# Side-chain choices for a nanobody against a DUF4309 protein

The target was a DUF4309 domain-containing protein from Bacillaceae.

Target sequence: MKMKQRLSKAAAAATITGIAAFGFAPVAQFDTPAHAATSQETNSQSQTAVKNINEIYNAAVKGEVPRLTADFKIGKTLRQDVRNQFGPPPEGSSNNFDYYHAEMGHPGYAFGYDQNNVVNEIRYFGTNVERQTNLGSITQANLKKELGQPNFTGKVKGDGTTQTKYTYHAGAYDLEFIFDDTKTLNHVNLVEKP

Starting nanobody, numbered sequentially along the chain: AVQLQASGGGFVQPGGSLRLSCAASGFTVSKYNIGWFRQAPGKEREFVSAIGWIILGTYYADSVKGRFTISRDNSKNTVYLQMNSLRAEDTATYYCAAGKYFRVSSAESYDYWGQGTQVTVSS

Modelled complex:
């Protein structure tokens, strides 16, 4: 393996990912003005995905999900504590999960519980409005580019659909990206390791 | 004892500015949602702004977006509402409140309420 090949790849990666913090220009690239600058939109989308992937991953290594209070602790928070703060869940709760869908001004979340009603999983659905500024920016390709190959890839069954799961180790937790098909990130799960 | 003290109201001409303060004692403001509500005579109390603890962020009623700014100073255990470009329809008694329920725009989400401070916008 030669240094020239590594420098060439590192320079390209640094221009896209490492320089993203240096080349960050969120105002001009995030605003979707009445424009036709396809290359600028592509660069803005790539910068948006990198930002969101790292926000999710950096929170996951701390046992957190974006925007949710850090006072909720996987392995400690009780179902009653969640329900005191979020109220009774709307329809669609199961024995093991409470779902709180996205509303104007905040993301959607779900909380999974063990048989002692202790939180063992937090799901993050992002926002429905302006989804391209959060989960809608993330694809299987740009996720792998930013975080590398997943530690585990699998299939999971939804309500009559098959979803693809990419699992990344994140400190004491597993971070799972759930794709409906190869095109759409549905949500991410933060799971306590067994 | 948990207490909230709203202050900073007064008389101002249209286009003017005021800064309201909500000082807390007996609890830490960074561990609560802190909301501002207002009520004009003969009208229902309405949501103005909040700073969220459960789901982080700042929240504004559409009628005040771009004119009002909520902020928090943890060293003073105080939340501020900066009100710029004031209009006659901003005339009301302003109340601050603290709660831990995630819906910041509903008065039912708040357990502790301060005394009101009067804001009057008149030429």
């Amino acid at each position: 393996m030669k240094m020239k090949q590594r420098l060439s790849k590192a320079a390209a990666a640094a221009t896209i990912t490492g320089i993203a913090a240096f080349g960050f220009a969120p105002v001009a690239q995030f605003d979707t003005p009445a424009h036709a600058a396809t290359s600028q939109e592509t660069n803005s989308q790539s910068q948006t995905a990198v930002k969101n992937i790292n926000e999710i991953y950096n929170a996951a290594v701390k046992g957190e999900v974006p925007r949710l209070t850090a006072d909720f602790k996987i392995g400690k928070t009780l179902r009653q504590d969640v329900r005191n703060q979020f109220g009774p869940p709307p329809e669609g709760s199961s024995n093991n999960f409470d779902y709180y869908h996205a509303e104007m001004g905040h993301p959607g979340y779900a909380f999974g519980y063990d048989q002692n009603n202790v939180v063992n999983e937090i799901r993050y659905f992002g926002t429905n409005v302006e989804r391209q500024t959060n989960l809608g920016s993330i694809t299987q390709a740009n996720l792998k580019k930013e975080l590398g190959q997943p530690n585990f890839t699998g299939k999971v069954k939804g309500d009559g659909t098959t979803q693809t799961k990419y699992t990344y180790h994140a400190g004491a937790y597993d971070l799972e990206f759930i794709f409906d098909d190869t095109k759409t990130l549905n949500h991410v799960n933060l799971v306590e390791k067994p | 004892a948990v207490q909230l003290q709203a202050s900073g109201g007064g008389f101002v001409q249209p286009g003017g500015s005021l800064r309201l303060s909500c000082a807390a004692s007996g609890f830490t403001v960074s561990k609560y949602n802190i909301g501002w509500f207002r009520q004009a005579p003969g009208k229902e109390r309405e949501f103005v702004s909040a700073i969220g603890w459960i789901i982080l962020g700042t929240y504004y009623a559409d009628s005040v977006k771009g004119r009002f700014t909520i902020s928090r100073d943890n060293s003073k255990n105080t939340v501020y509402l900066q009100m710029n470009s004031l209009r006659a329809e901003d005339t009301a008694t302003y109340y601050c409140a603290a709660g831990k329920y995630f819906r910041v725009s509903s008065a039912e989400s708040y357990d502790y309420w301060g005394q009101g401070t009067q804001v009057t916008v008149s030429s």

All structures and binding effects described here were predicted by computer, and none was measured.

## CDR2 and the start of CDR3

The first variant, Ile55Gln in the binder's CDR2, was a far poorer predicted binder than the starting design, which remained the reference. Ile55 had rested against target Arg67, Phe86, His106 and Tyr109, whereas the glutamine variant could not be placed reliably. A polar amide was probably a poor match for this largely aromatic patch.

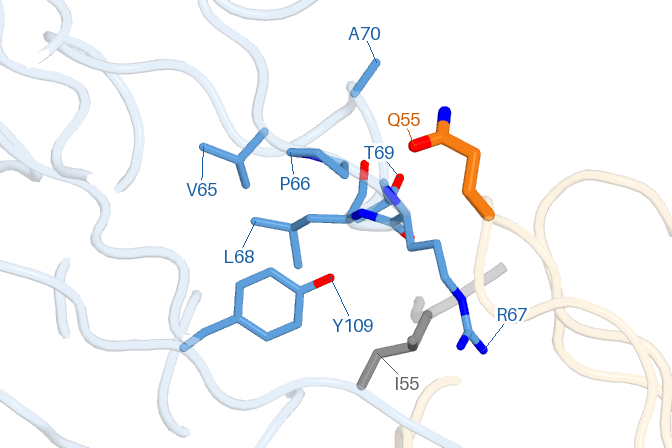
Ile55Gln laid onto the reference pose, with the old side chain gray, the new one orange and target residues, including Arg67, Leu68 and Tyr109, blue. Throughout, dashed lines are the polar contacts of just the one model drawn; the text goes by what most predictions agree on, which may be fewer bonds.

Lys100Glu, in CDR3, was predicted to impair binding severely. The lysine had only grazed target Gln85, yet the variant had no dependable binding pose. Charge reversal may have mattered, but the contacts did not explain so large a loss.

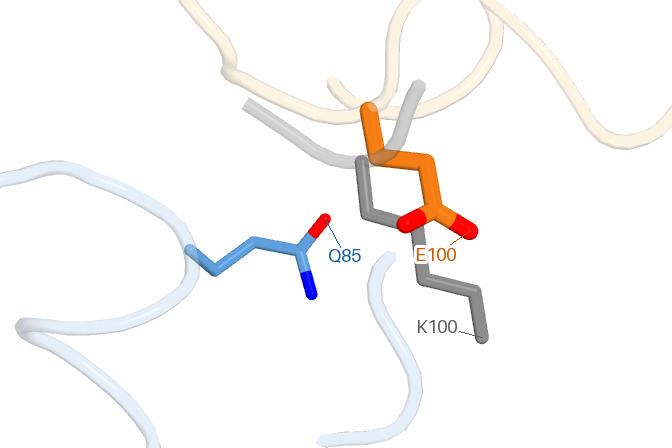
Lys100Glu beside target Gln85.

With Trp53Tyr in CDR2, the modelled interface improved, and this variant became the reference. Tryptophan had lain against target Asp71 and Gln85. Tyrosine instead contacted target Thr69 and Asp71 and hydrogen-bonded to both, suggesting that a smaller ring with a hydroxyl suited these polar neighbours.

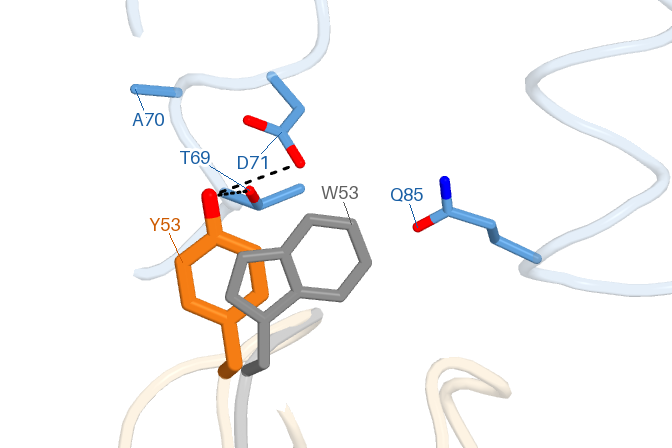
Trp53Tyr with target Thr69, Asp71 and Gln85.

## Around target Phe86, Pro90 and His106

The CDR3 pair Tyr101Arg/Arg103Phe scored above the reference and was carried forward alongside Tyr53. Binder Tyr101 had touched target Gln85, Phe86 and Gly87, of which arginine kept only Phe86. Position 103 traded a salt bridge with target Glu103 for packing against target Pro90, Tyr100 and His101, whose rings are natural partners for phenylalanine.

The pose also shifted. Binder Tyr53 lost its earlier hydrogen bonds and its contact with target Asp71, while it and Ile54 gained backbone hydrogen bonds to target Thr69, and binder Ile55 reached target Leu68. Neither mutation could be credited alone.

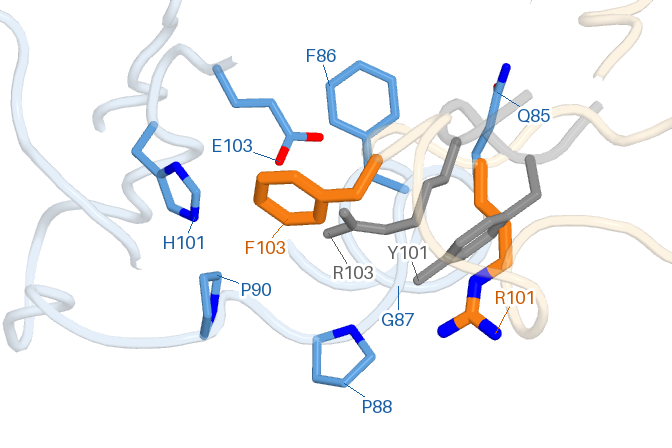
Tyr101Arg/Arg103Phe with target Phe86, Pro90, His101 and Glu103.

Ile55Leu made the modelled interface deteriorate sharply. Leucine retained isoleucine's contacts with target Leu68, His106 and Tyr109 but lost target Pro107. Since these side chains are equal in size and both hydrophobic, shape was the likely cause: isoleucine branches at the beta carbon, next to the backbone, and leucine one carbon farther out.

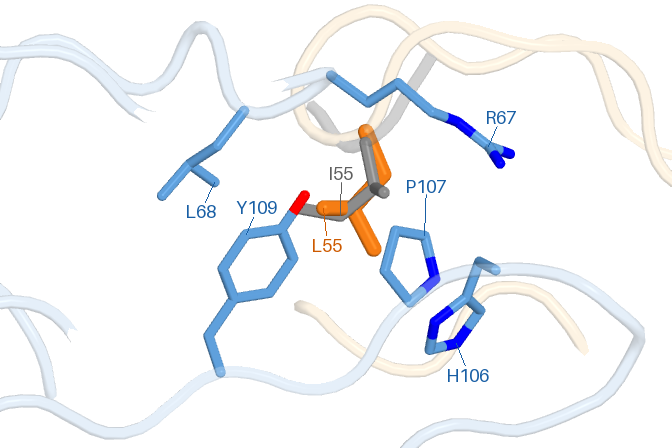
Ile55Leu among target Leu68, His106, Pro107 and Tyr109.

Phe103Ser was expected to hurt binding. Serine gave up the packing against target Pro90, Tyr100 and His101 and merely brushed target Glu103. It was presumably too small and polar to cover the same surface.

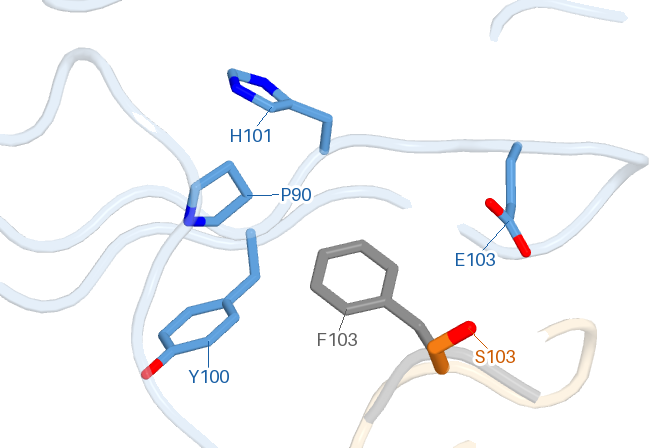
Phe103Ser with target Pro90, Tyr100, His101 and Glu103.

## Along the target loop from His101 to Pro107

Tyr59Thr, in CDR2, left predicted binding about the same, and the reference kept its tyrosine. That residue had hydrogen-bonded to target Arg67 and leaned on target Gly105 and His106, while threonine met target Met104. Elsewhere, binder Ile54 gained contact with target Gln85, and binder Phe102 lost a backbone hydrogen bond to target His106. The gains and losses may have roughly cancelled.

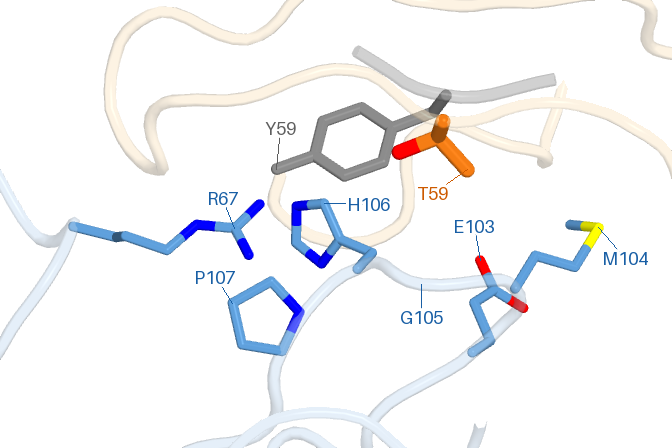
Tyr59Thr with target Arg67, Met104, Gly105 and His106.

The CDR3 variant Phe102Leu scored far below the reference. Phenylalanine had nestled among target Phe86, Tyr100, His106 and Tyr109, with backbone hydrogen bonds to Phe86 and His106. Leucine lost those bonds and the Tyr109 contact. Its binder neighbours loosened too: Arg101 left target Phe86, Phe103 left target His101, and Val104 left target His106. The aromatic ring therefore seemed to seat this whole stretch of CDR3.

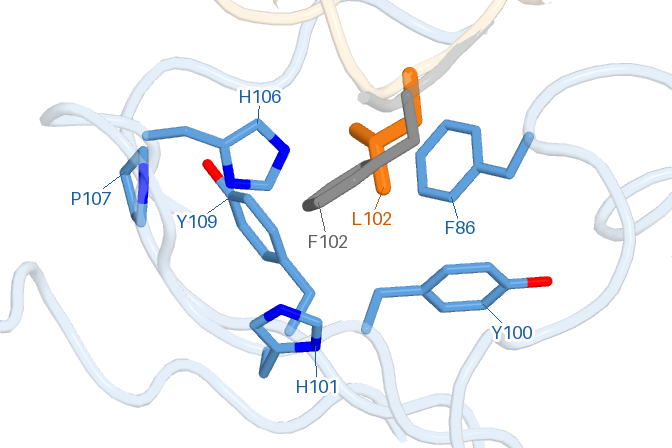
Phe102Leu among target Phe86, Tyr100, His106 and Tyr109.

Phe103Asp produced a much poorer predicted binder. The packing against target Pro90, Tyr100 and His101 vanished, and aspartate found no lasting partner. Binder Arg101 also lost target Phe86, and binder Ser105 lost its hydrogen bond to target Glu103. Repulsion from that glutamate could explain why aspartate cost more than serine.

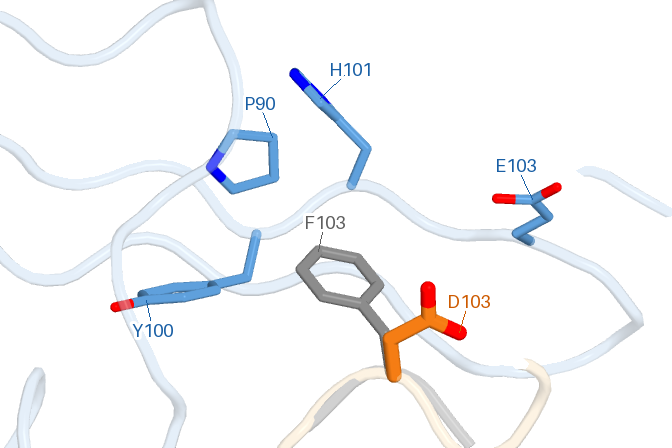
Phe103Asp with target Pro90, Tyr100, His101 and Glu103.

Together, the CDR3 mutations Arg101Gln/Val104Asn were predicted to impair binding greatly. Arginine's packing against target Phe86 gave way to a faint contact with target Gln85, and asparagine only skimmed target His106, where valine had rested. Binder Phe103 gained contact with target Glu103, but binder Phe102 lost its backbone bond to target Phe86, and binder Ser105 left target Met104. Either mutation, or both, could have been responsible.

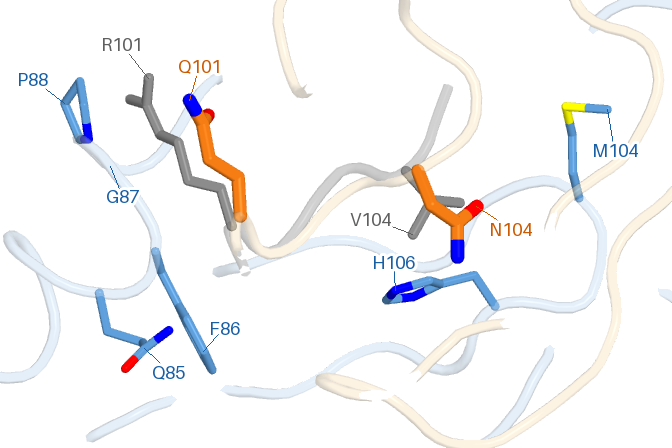
Arg101Gln/Val104Asn with target Gln85, Phe86, Met104 and His106.

Back in CDR2, Ile55Val gave a better predicted binder and became the reference. Valine let go of target Leu68 but held target His106, Pro107 and Tyr109. Like isoleucine, and unlike leucine or glutamine, it is beta-branched, so the site appeared to favor a compact hydrophobic residue of that shape. The contacts alone did not show why valine surpassed isoleucine.

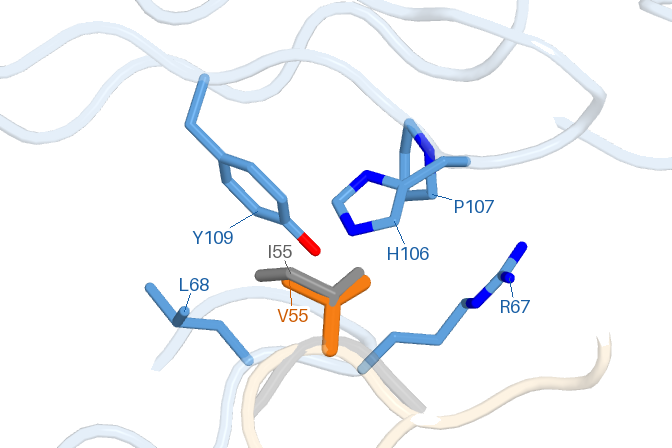
Ile55Val among target Leu68, His106, Pro107 and Tyr109.

With Val104Phe in CDR3, the modelled interface deteriorated badly. Phenylalanine kept valine's contact with target His106 and added target Met104, so lost packing did not account for the result. The bulky ring may have crowded the loop, since touching more of a target need not mean fitting it better.

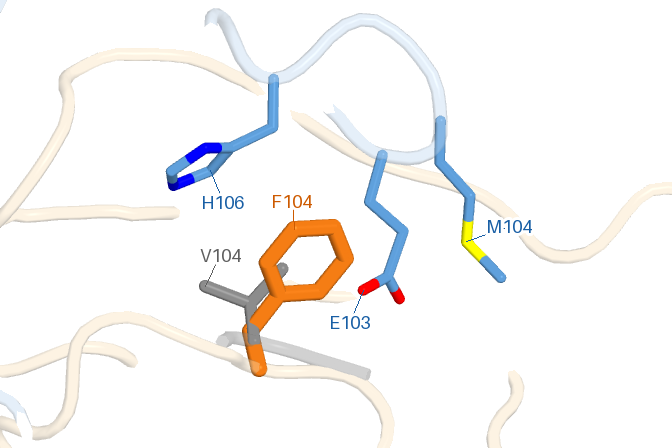
Val104Phe with target Glu103, Met104 and His106.

## CDR2 against target Arg67 and Thr69

Ile54Ser was expected to hurt binding severely. Isoleucine had made backbone hydrogen bonds with target Thr69 while packing against target Phe86, and with serine no convincing pose emerged. Serine can offer the same backbone groups, which suggested that the hydrophobic side chain helped hold them in position.

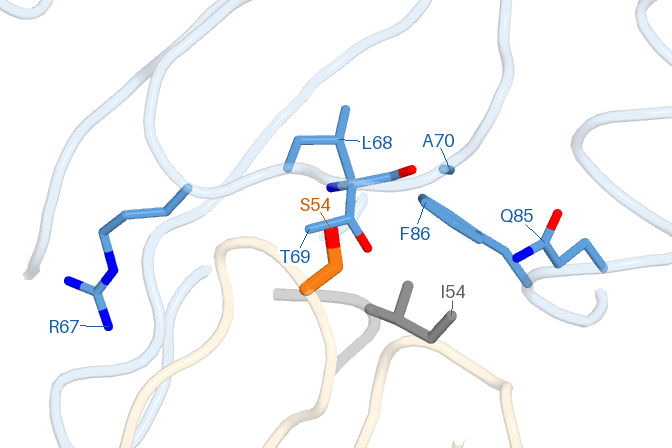
Ile54Ser laid onto the reference pose, with target Thr69, Gln85 and Phe86.

Leu56Glu scored below the reference. Both residues made backbone hydrogen bonds with target Arg67 and lay against target Thr69, so the contacts offered no explanation. One possibility was the cost of partly withdrawing a charged group from water without giving it a salt bridge.

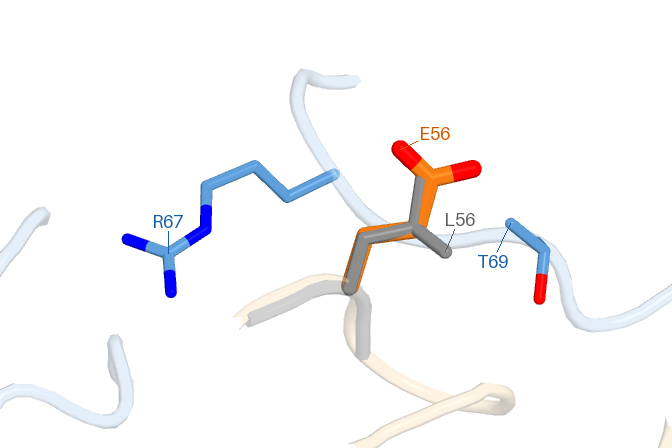
Leu56Glu beside target Arg67 and Thr69.

## CDR2 and CDR3 from target Thr69 to Pro90

The combination Tyr53Gln/Arg101Val was a far poorer predicted binder. In the reference, Tyr53 had packed against target Thr69 and made a backbone hydrogen bond to it, while Arg101 had rested on target Phe86. The variant's placement was uncertain, and the loss could not be divided between the mutations.

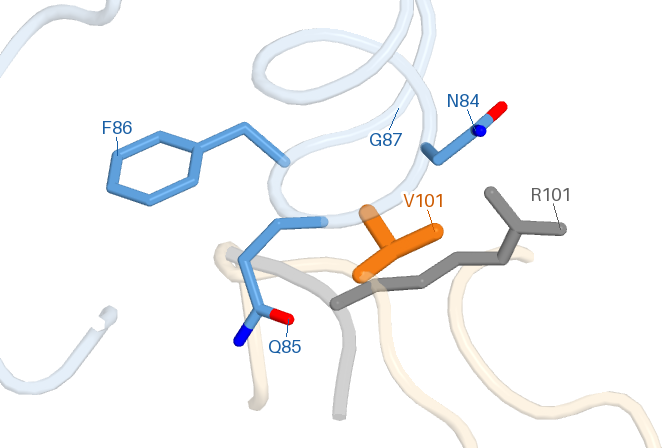
The Arg101Val mutation with target Gln85, Phe86 and Gly87.

Gly57Ala/Phe102Asn was predicted to impair binding heavily, leaving no trustworthy pose. Gly57, in CDR2, had made only glancing contact with target Arg67, whereas Phe102 had occupied the aromatic cluster of target Phe86, Tyr100, His106 and Tyr109. Given the Phe102Leu result, removing the ring was a plausible cause, although the added methyl at position 57 was never tested alone.

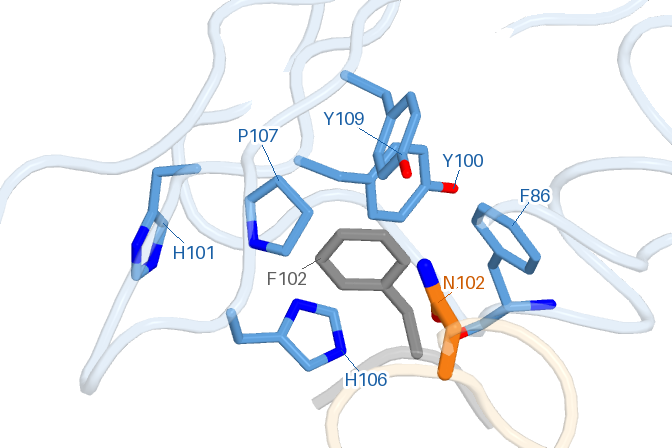
The Phe102Asn mutation laid onto the reference pose, with target Phe86, Tyr100, His106 and Tyr109.

The modelled interface deteriorated with Phe103Thr. Threonine only brushed target Pro90 and Glu103, where phenylalanine had covered target Pro90, Tyr100 and His101. As with serine and aspartate, a short polar side chain seemed unable to stand in for the ring.

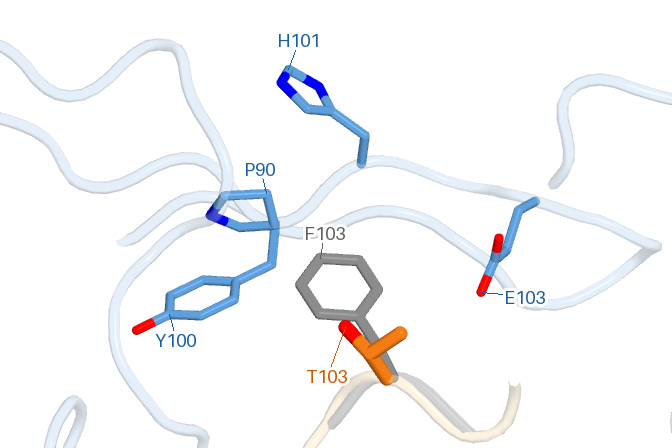
Phe103Thr with target Pro90, Tyr100, His101 and Glu103.

## The whole interface

The best design was Trp53Tyr/Ile55Val/Tyr101Arg/Arg103Phe, a far better predicted binder than the start, with a confidently modelled interface.

Final sequence: AVQLQASGGGFVQPGGSLRLSCAASGFTVSKYNIGWFRQAPGKEREFVSAIGYIVLGTYYADSVKGRFTISRDNSKNTVYLQMNSLRAEDTATYYCAAGKRFFVSSAESYDYWGQGTQVTVSS

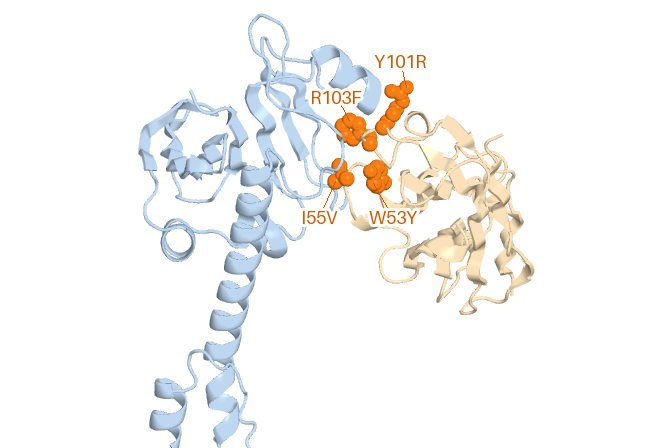
The final complex, with the target pale blue, the binder pale orange and the side chains that differ from the start as orange spheres.

In CDR3, the predictions favored adjacent aromatic residues: Phe102 among target Phe86, Tyr100, His106 and Tyr109, and Phe103 against target Pro90, Tyr100 and His101. They were flanked by Val104 on target His106 and Arg101 on target Phe86, although the arginine's own contribution was never isolated.

In CDR2, they favored backbone hydrogen bonds to target Arg67 and Thr69, supported by hydrophobic Ile54 and Leu56. Tyrosine was preferred to tryptophan at position 53. Position 55 did best with small, beta-branched valine against target His106, Pro107 and Tyr109, while position 59 accepted tyrosine or threonine. Binder Ser105 and the framework contacts, Phe47 on target Met104 and a Lys65 salt bridge to target Glu130, went untested.

The predictions argued against polar replacements at binder positions 54 to 56, leucine at 55, glutamate at 100, loss of the ring at 102 or 103, and a bulky ring at 104. Hydrophobic character alone was not enough for this target, as the favored side chains also had the size and branching to suit their sites.